# Nanobody substitutions against bacteriophage lambda head decoration protein D

The target is bacteriophage lambda head decoration protein D.

Target sequence: MYWKKETYKTDMEILATEANLVTFSGTVKSANITPDEHGRKYVTAGSLMDATGVVVTVNGDALTGTPVGILYKTVDVTKGDMPCSLVVEGYLRADRVLAGLSDKVVSAIKSALPNIKFR

Starting nanobody sequence: QVQLVETGGGLVQAGGSLRLSCAASGRSIGNYDMAWFRQAPGTEREFVALIRYFGSTYYADSVKGRFVISRDNDKNMAYLQMNSLKSEDTAIYYCGAMSIILGGIRTDENNYFYWGQGTQVTVSS

Predicted structure:
Amino acid sequence: MYWKKETYKTDMEILATEANLVTFSGTVKSANITPDEHGRKYVTAGSLMDATGVVVTVNGDALTGTPVGILYKTVDVTKGDMPCSLVVEGYLRADRVLAGLSDKVVSAIKSALPNIKFR
Amino acid sequence: QVQLVETGGGLVQAGGSLRLSCAASGRSIGNYDMAWFRQAPGTEREFVALIRYFGSTYYADSVKGRFVISRDNDKNMAYLQMNSLKSEDTAIYYCGAMSIILGGIRTDENNYFYWGQGTQVTVSS
């Protein structure tokens, strides 16, 4: 049963199921986030997040840092750093979260986040 | 794997228009940010425009107001409408797809894993 349904224009459903979902509180840092053409700074659901609240990206076949969780809901950091929920355990959709990544990057993600299953 | 194929390039007079298409197959583009880059001879690929999976757009300063990026997820297509073309716009144009895990607007070509083979745009003065 859903607690609450909100349609956000930036949201993407990343869960394969709600079973065994564990999230921890975190912060998304607004520094170095490129504003869009309307000046908004979105960090989207499914993003890899490190322990300091920075998005982990890729450079070729390598991660740029060490993810500690996956961003559960899109966060707007236009006005500054914002609280977030990070998925640390559960079942996520592979077709959304892992789409467009090399096998080496996928392996690195799975190694860093062993309590997340991708379905 | 998503496979990308660009079409719509050609020769055009300065001040003219072209519309590029990027046809995707294998995967729905609904889970990707889509972008156009271009490469002139002897240069690195340069960012042109992107459209987020949710429809937000971002443009390089050199093309703002002249180019319009769009997407049609039902047809699995992305488009680049290029107006008021200049000789400086001459390049091979590439369509790229980027994973949503990168969390934001990314204009570095190294953040994009899947590319088409490109389509040539030549603007004669």

Every structure and every effect on binding described here comes from a computer prediction, not from a measurement.

## 1. I105N and N111D

What happens when the starting nanobody, the first template, takes I105N and N111D in CDR3?

The predicted effect is strongly negative. In the template, binder I105 rests against target T34 and D36, and binder N111 hydrogen-bonds to the backbone of target V58. The candidate cannot be placed reliably on the target. Losing a nonpolar side chain or a hydrogen-bond donor could each matter, but the two are not separated here.

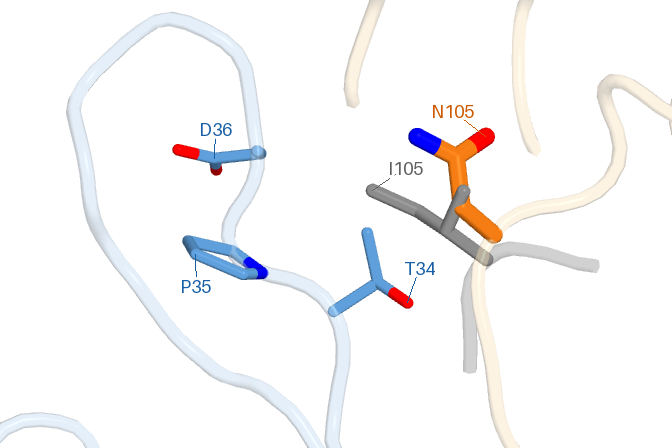
Binder I105N near target T34, P35 and D36, with the old side chain in gray, the new one in orange and target residues in blue. These views use one predicted model apiece and draw its polar contacts as dashes; the description keeps to bonds found in a majority of the models.

## 2. Y58K

How does the binder respond to Y58K, which trades an aromatic ring in CDR2 for a flexible, positively charged chain?

It is predicted to bind more tightly. The tyrosine lies against target T34, whereas the lysine hydrogen-bonds to the backbone of target P35 and touches D36. Elsewhere, binder R52 gains a hydrogen bond to the backbone of target Y42, and binder Y59 and K64 engage target E37. Lysine plausibly suits this acidic loop, and the candidate becomes the template.

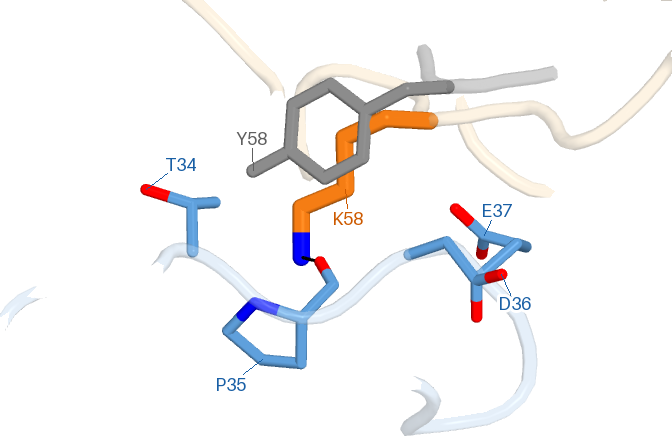
Binder Y58K beside target T34, P35, D36 and E37.

## 3. S99D and I105E

What do two acidic substitutions in CDR3, S99D and I105E, do?

They are predicted to destabilize the complex severely, leaving no dependable binding arrangement. In the template, binder S99 hydrogen-bonds to the backbone of target A99, and binder I105 meets target T34 and D36. Aspartate cannot donate a hydrogen bond as serine can, and glutamate may be repelled by target D36, so either might be responsible.

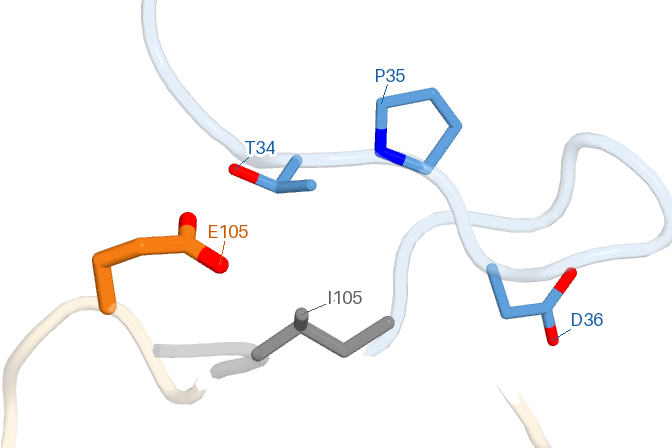
Binder I105E laid onto the template's pose, near target T34, P35 and D36.

## 4. F54D and G103P

How does a candidate fare with F54D in CDR2 and G103P in CDR3?

It is predicted to bind far worse, and its position on the target becomes uncertain. Binder F54 ordinarily sits among target Y8, T10 and Y42, a partly aromatic patch that probably suits aspartate poorly. Binder G103 hydrogen-bonds through its backbone to target T44, a link that proline could disrupt. This pair alone cannot apportion the loss.

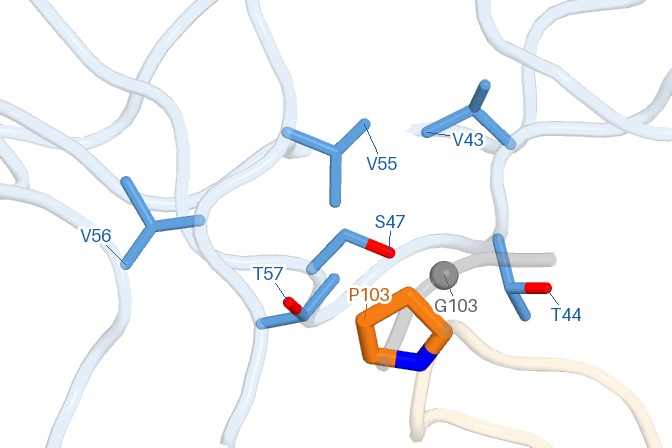
Binder G103P with target V43, T44, S47 and V55 to T57.

## 5. N31I and L102M

What follows from combining N31I in CDR1 with L102M in CDR3?

The pair is predicted to be beneficial. Binder N31 only grazes target M12, D95 and R96, while isoleucine settles against M12 and R96, perhaps favoring their nonpolar portions. Binder M102 keeps the leucine's contacts with target T57 and V58, and binder I100 gains contact with target R96. Neither substitution can be credited alone, and both pass into the template alongside K58.

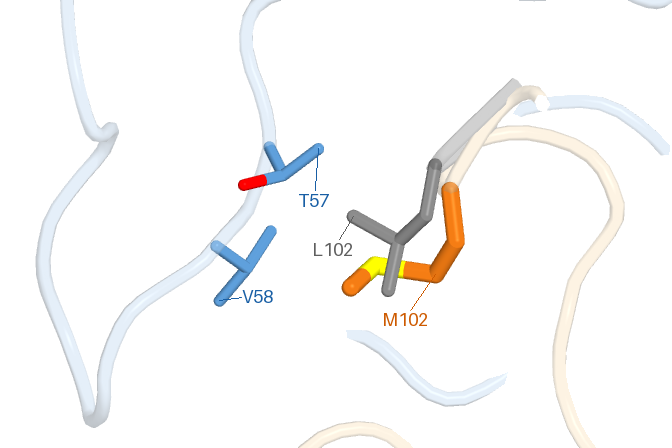
Binder L102M next to target T57 and V58.

## 6. Y53F and G103A

What is the effect of removing a hydroxyl in CDR2 with Y53F while adding a methyl in CDR3 with G103A?

The candidate is predicted to bind much more weakly. Binder Y53 hydrogen-bonds to the backbone of target T10 and touches T10, M12 and T44, but phenylalanine retains only T44. Binder A103 meets target S47 and V55 and lacks the glycine's backbone hydrogen bond with target T44. Contacts with target Y8 and A99 also disappear, suggesting that these small changes disturb the wider fit.

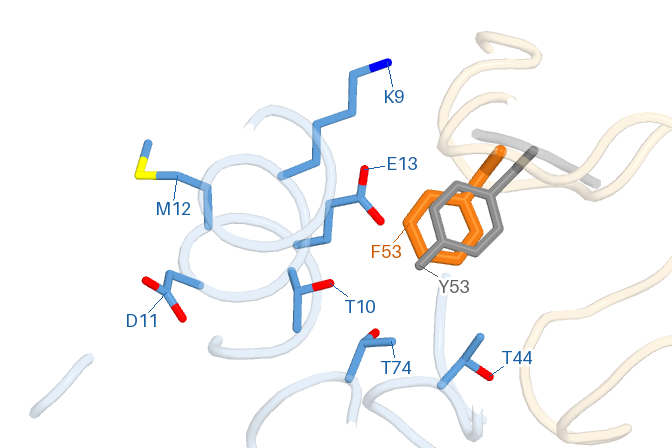
Binder Y53F with target K9 to E13, T44 and T74.

## 7. F54L and Y59R

How do F54L and Y59R, both in CDR2, affect the complex?

Together they are predicted to be highly deleterious. Binder R59 keeps the tyrosine's contacts with target E37 and adds a salt bridge. Binder L54, however, finds no lasting partner where phenylalanine reaches target Y8, T10 and Y42, and binder R52 and Y53 lose their hydrogen bonds to the target backbone. The missing ring at position 54 is a plausible cause, though it is not tested alone.

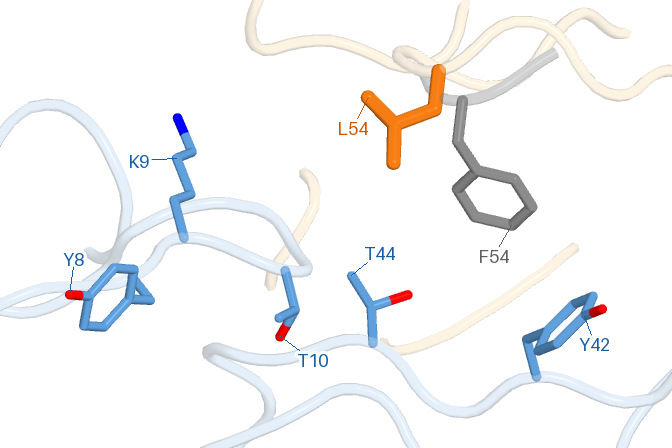
Binder F54L near target Y8, K9, T10, Y42 and T44.

## 8. I101P

Does proline in the middle of CDR3, through I101P, change the prediction?

The substitution is predicted to be neutral. Binder I101 lies against target L48 and L101, while proline touches target V97 instead. Binder G103 gains a hydrogen bond to target T44, but binder Y32 and I100 lose contact with target A99 and R96, respectively. These exchanges may roughly cancel, and the template keeps isoleucine.

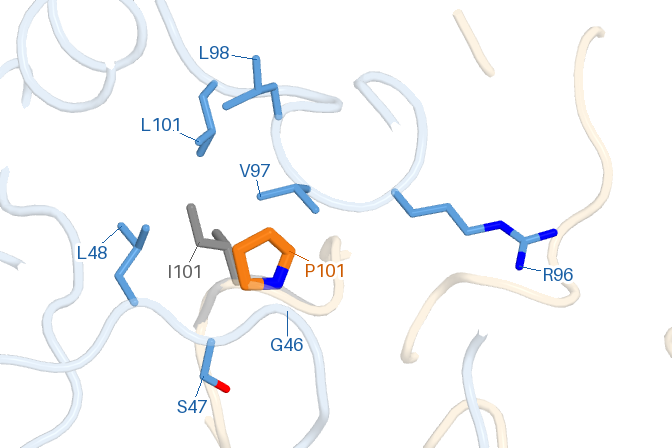
Binder I101P with target G46 to L48, R96 to L98 and L101.

## 9. G103P

What does G103P in CDR3 do by itself?

Its predicted effect is strongly negative, and no trustworthy pose emerges. In the template, binder G103 and target T44 are hydrogen-bonded backbone to backbone. Proline lacks an amide hydrogen and restricts backbone angles, so it probably cannot preserve that arrangement. This substitution would suffice to explain candidate 4, although that does not show F54D to be harmless.

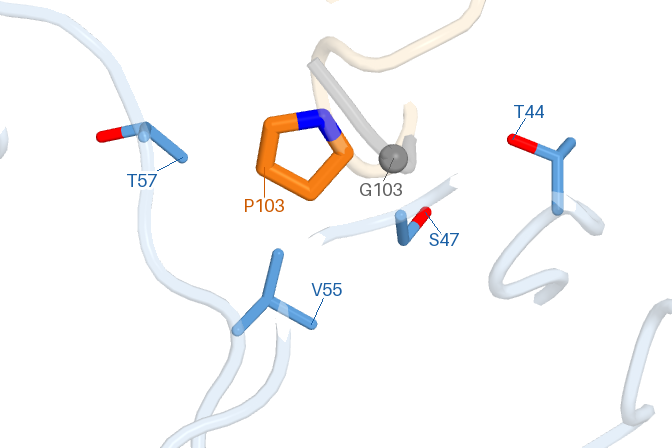
Binder G103P beside target T44, S47, V55 and T57.

## 10. Y53T

What happens when Y53T keeps a hydroxyl in CDR2 but removes the ring?

The binder is predicted to bind far more weakly. Threonine merely brushes target M12, giving up the tyrosine's hydrogen bond to target T10 and its packing with T10, M12 and T44. Binder S56 also loses contact with target Y8. A hydroxyl alone seems insufficient, probably because the ring supplies both reach and contact surface.

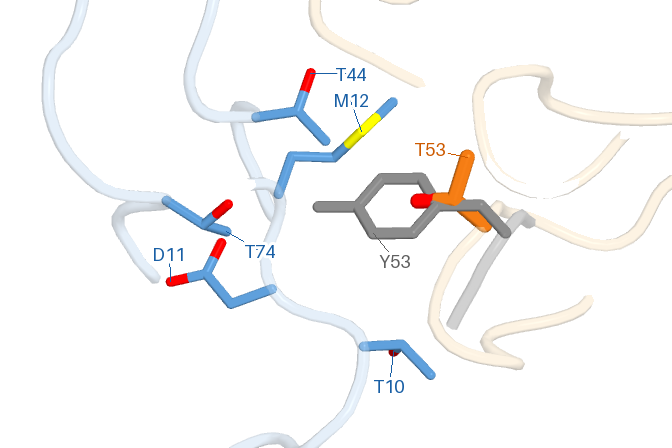
Binder Y53T with target T10, D11, M12, T44 and T74.

## 11. I101W

How does CDR3 respond to the much larger side chain of I101W?

Predicted binding is essentially unchanged, so the template stays. Tryptophan keeps the contact with target L101, exchanges target L48 for V58 and V97, and hydrogen-bonds to the backbone of target A99. Meanwhile, binder Y32, M102 and F113 lose their contacts with target A99, V58 and L101, respectively. The large ring appears to take over its neighbors' partners without a net gain.

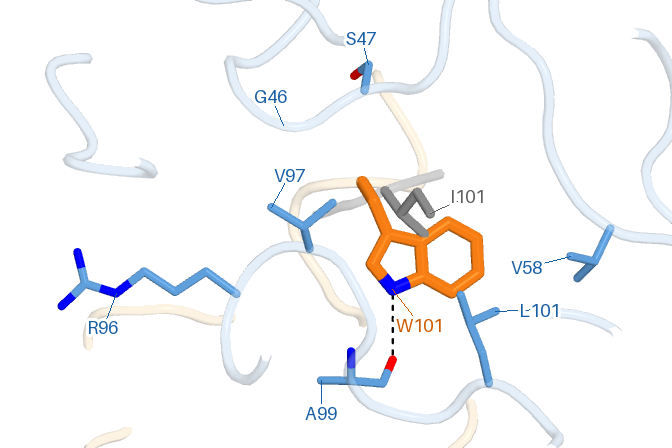
Binder I101W among target G46, S47, V58, R96, V97, A99 and L101.

## 12. R106H

What comes of R106H, which puts a shorter, mostly uncharged side chain in CDR3?

The predicted effect is negligible, and the substitution is not kept. Binder R106 only skims target V55 and T57, and histidine makes similarly faint contact with T57. Binder G103 gains a hydrogen bond to target T44, while binder I31 loses target R96. Position 106 seems peripheral to the interface.

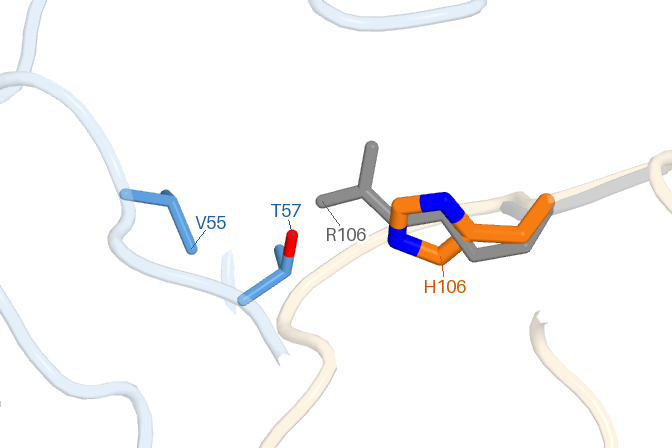
Binder R106H near target V55 and T57.

## 13. I101V

Does trimming one carbon from a CDR3 side chain, with I101V, make a difference?

The candidate is predicted to bind worse. Valine touches target L48 and L101 just as isoleucine does, although binder F54 and S56, over in CDR2, lose contact with target Y8. The local contacts do not explain the result. Nor does size alone, since both proline and tryptophan are tolerated here.

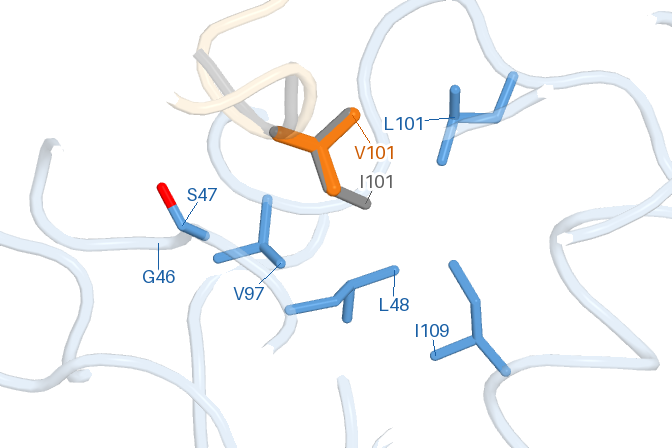
Binder I101V with target G46 to L48, V97, L101 and I109.

## 14. I100W and M102L

What results when CDR3 takes I100W together with M102L, a return to the starting leucine?

The combination is predicted to destabilize the complex greatly. Binder I100 touches target M12 and R96 and hydrogen-bonds through its backbone to target T44, whereas tryptophan reaches only target V97. Binder L102 keeps target T57 but loses V58. Because leucine reaches both in earlier templates, the bulky tryptophan is the likelier cause, though its effect is not isolated.

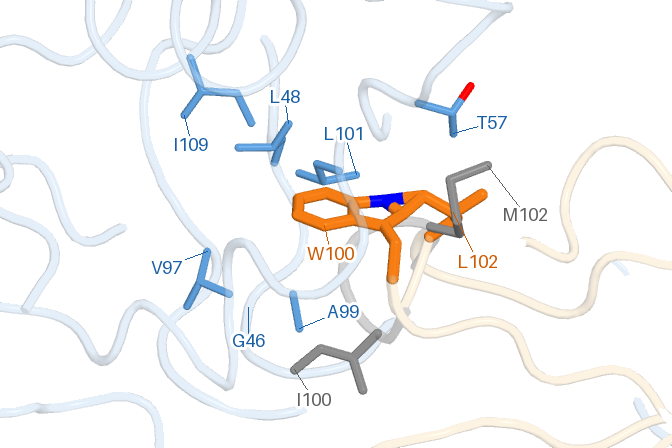
Binder I100W and M102L with target G46, L48, T57, V97, A99, L101 and I109.

## 15. Y32W and G103Q

How does the binder fare with Y32W in CDR1 and G103Q in CDR3?

This pair is predicted to be severely deleterious, and the resulting complex is too uncertain to yield contacts. In the template, binder Y32 leans on target A99, and binder G103 pairs with the backbone of target T44. Either larger side chain might crowd the interface, and the result agrees with every earlier replacement of G103.

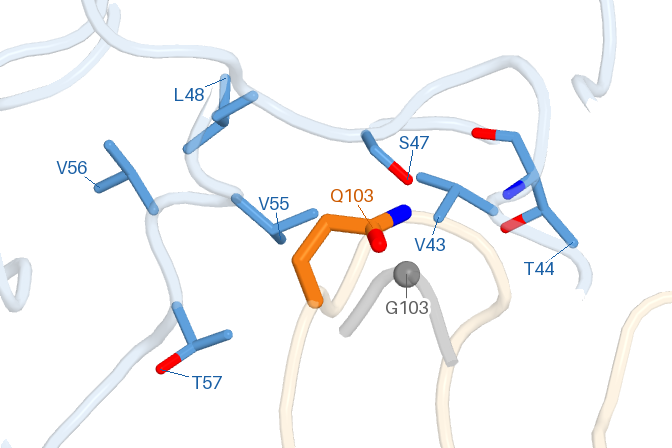
Binder G103Q laid onto the template's pose, with target V43, T44, S47, L48 and V55 to T57.

## 16. S56I

What does S56I do by swapping a small polar side chain in CDR2 for a branched nonpolar one?

The candidate is predicted to bind much worse. Binder S56 touches target Y8 and D36 and hydrogen-bonds to D36. Isoleucine keeps both neighbors and adds target Y42, but cannot form that bond. The extra packing apparently fails to compensate for depriving the carboxylate of a polar partner.

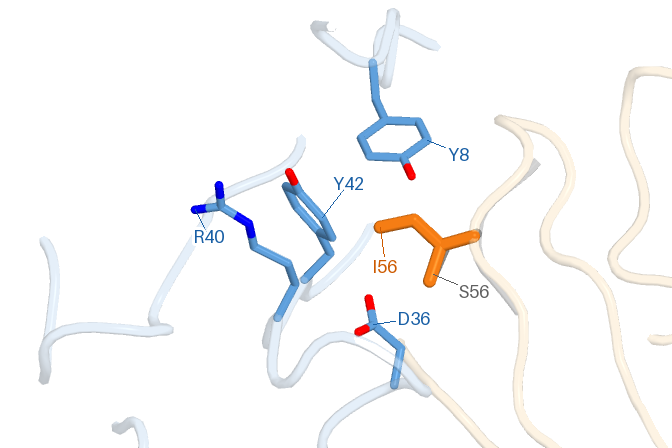
Binder S56I beside target Y8, D36, R40 and Y42.

## The resulting design and what the target favors

The best design is candidate 5, which carries N31I, Y58K and L102M and is predicted to bind far better than the starting nanobody.

Final sequence: QVQLVETGGGLVQAGGSLRLSCAASGRSIGIYDMAWFRQAPGTEREFVALIRYFGSTKYADSVKGRFVISRDNDKNMAYLQMNSLKSEDTAIYYCGAMSIIMGGIRTDENNYFYWGQGTQVTVSS

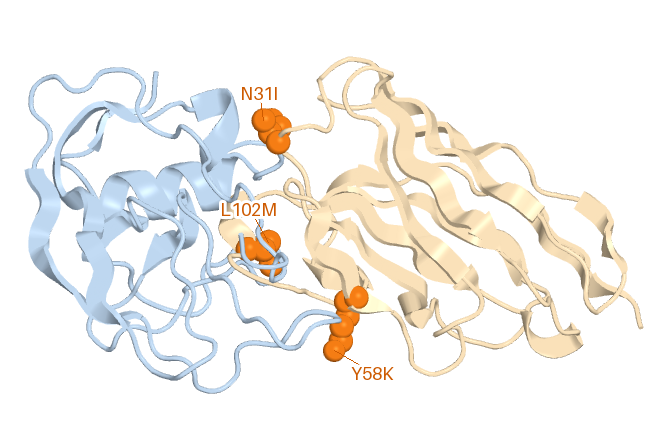
The whole final complex, with the target in pale blue, the binder in pale orange and the side chains that differ from the start as orange spheres.

In CDR2, the predictions favor aromatic rings beside well-placed polar groups. Binder Y53 offers both a ring and a hydroxyl around target T10, and binder F54 covers target Y8, T10 and Y42. The target's acidic loop around D36 and E37 suits a small hydrogen-bonding serine at binder position 56 and lysine at 58, with framework K64 forming a salt bridge to target E37.

In CDR1 and CDR3, the favored design places binder I31 and I100 against target M12 and R96, binder M102 against target T57 and V58, and binder I105 against target T34 and D36. Support for these nonpolar choices comes only from paired substitutions. Glycine is favored at binder position 103, where the backbone meets target T44. Binder position 101 accepts isoleucine, proline or tryptophan better than valine, and 106 accepts arginine or histidine.

The predictions argue against replacing binder G103, shortening Y53 or trading the hydrogen bond of S56 for nonpolar bulk. With less certainty about the individual substitutions, they also disfavor removing the ring of binder F54, enlarging I100, or putting an acid at 99 or a polar side chain at 105.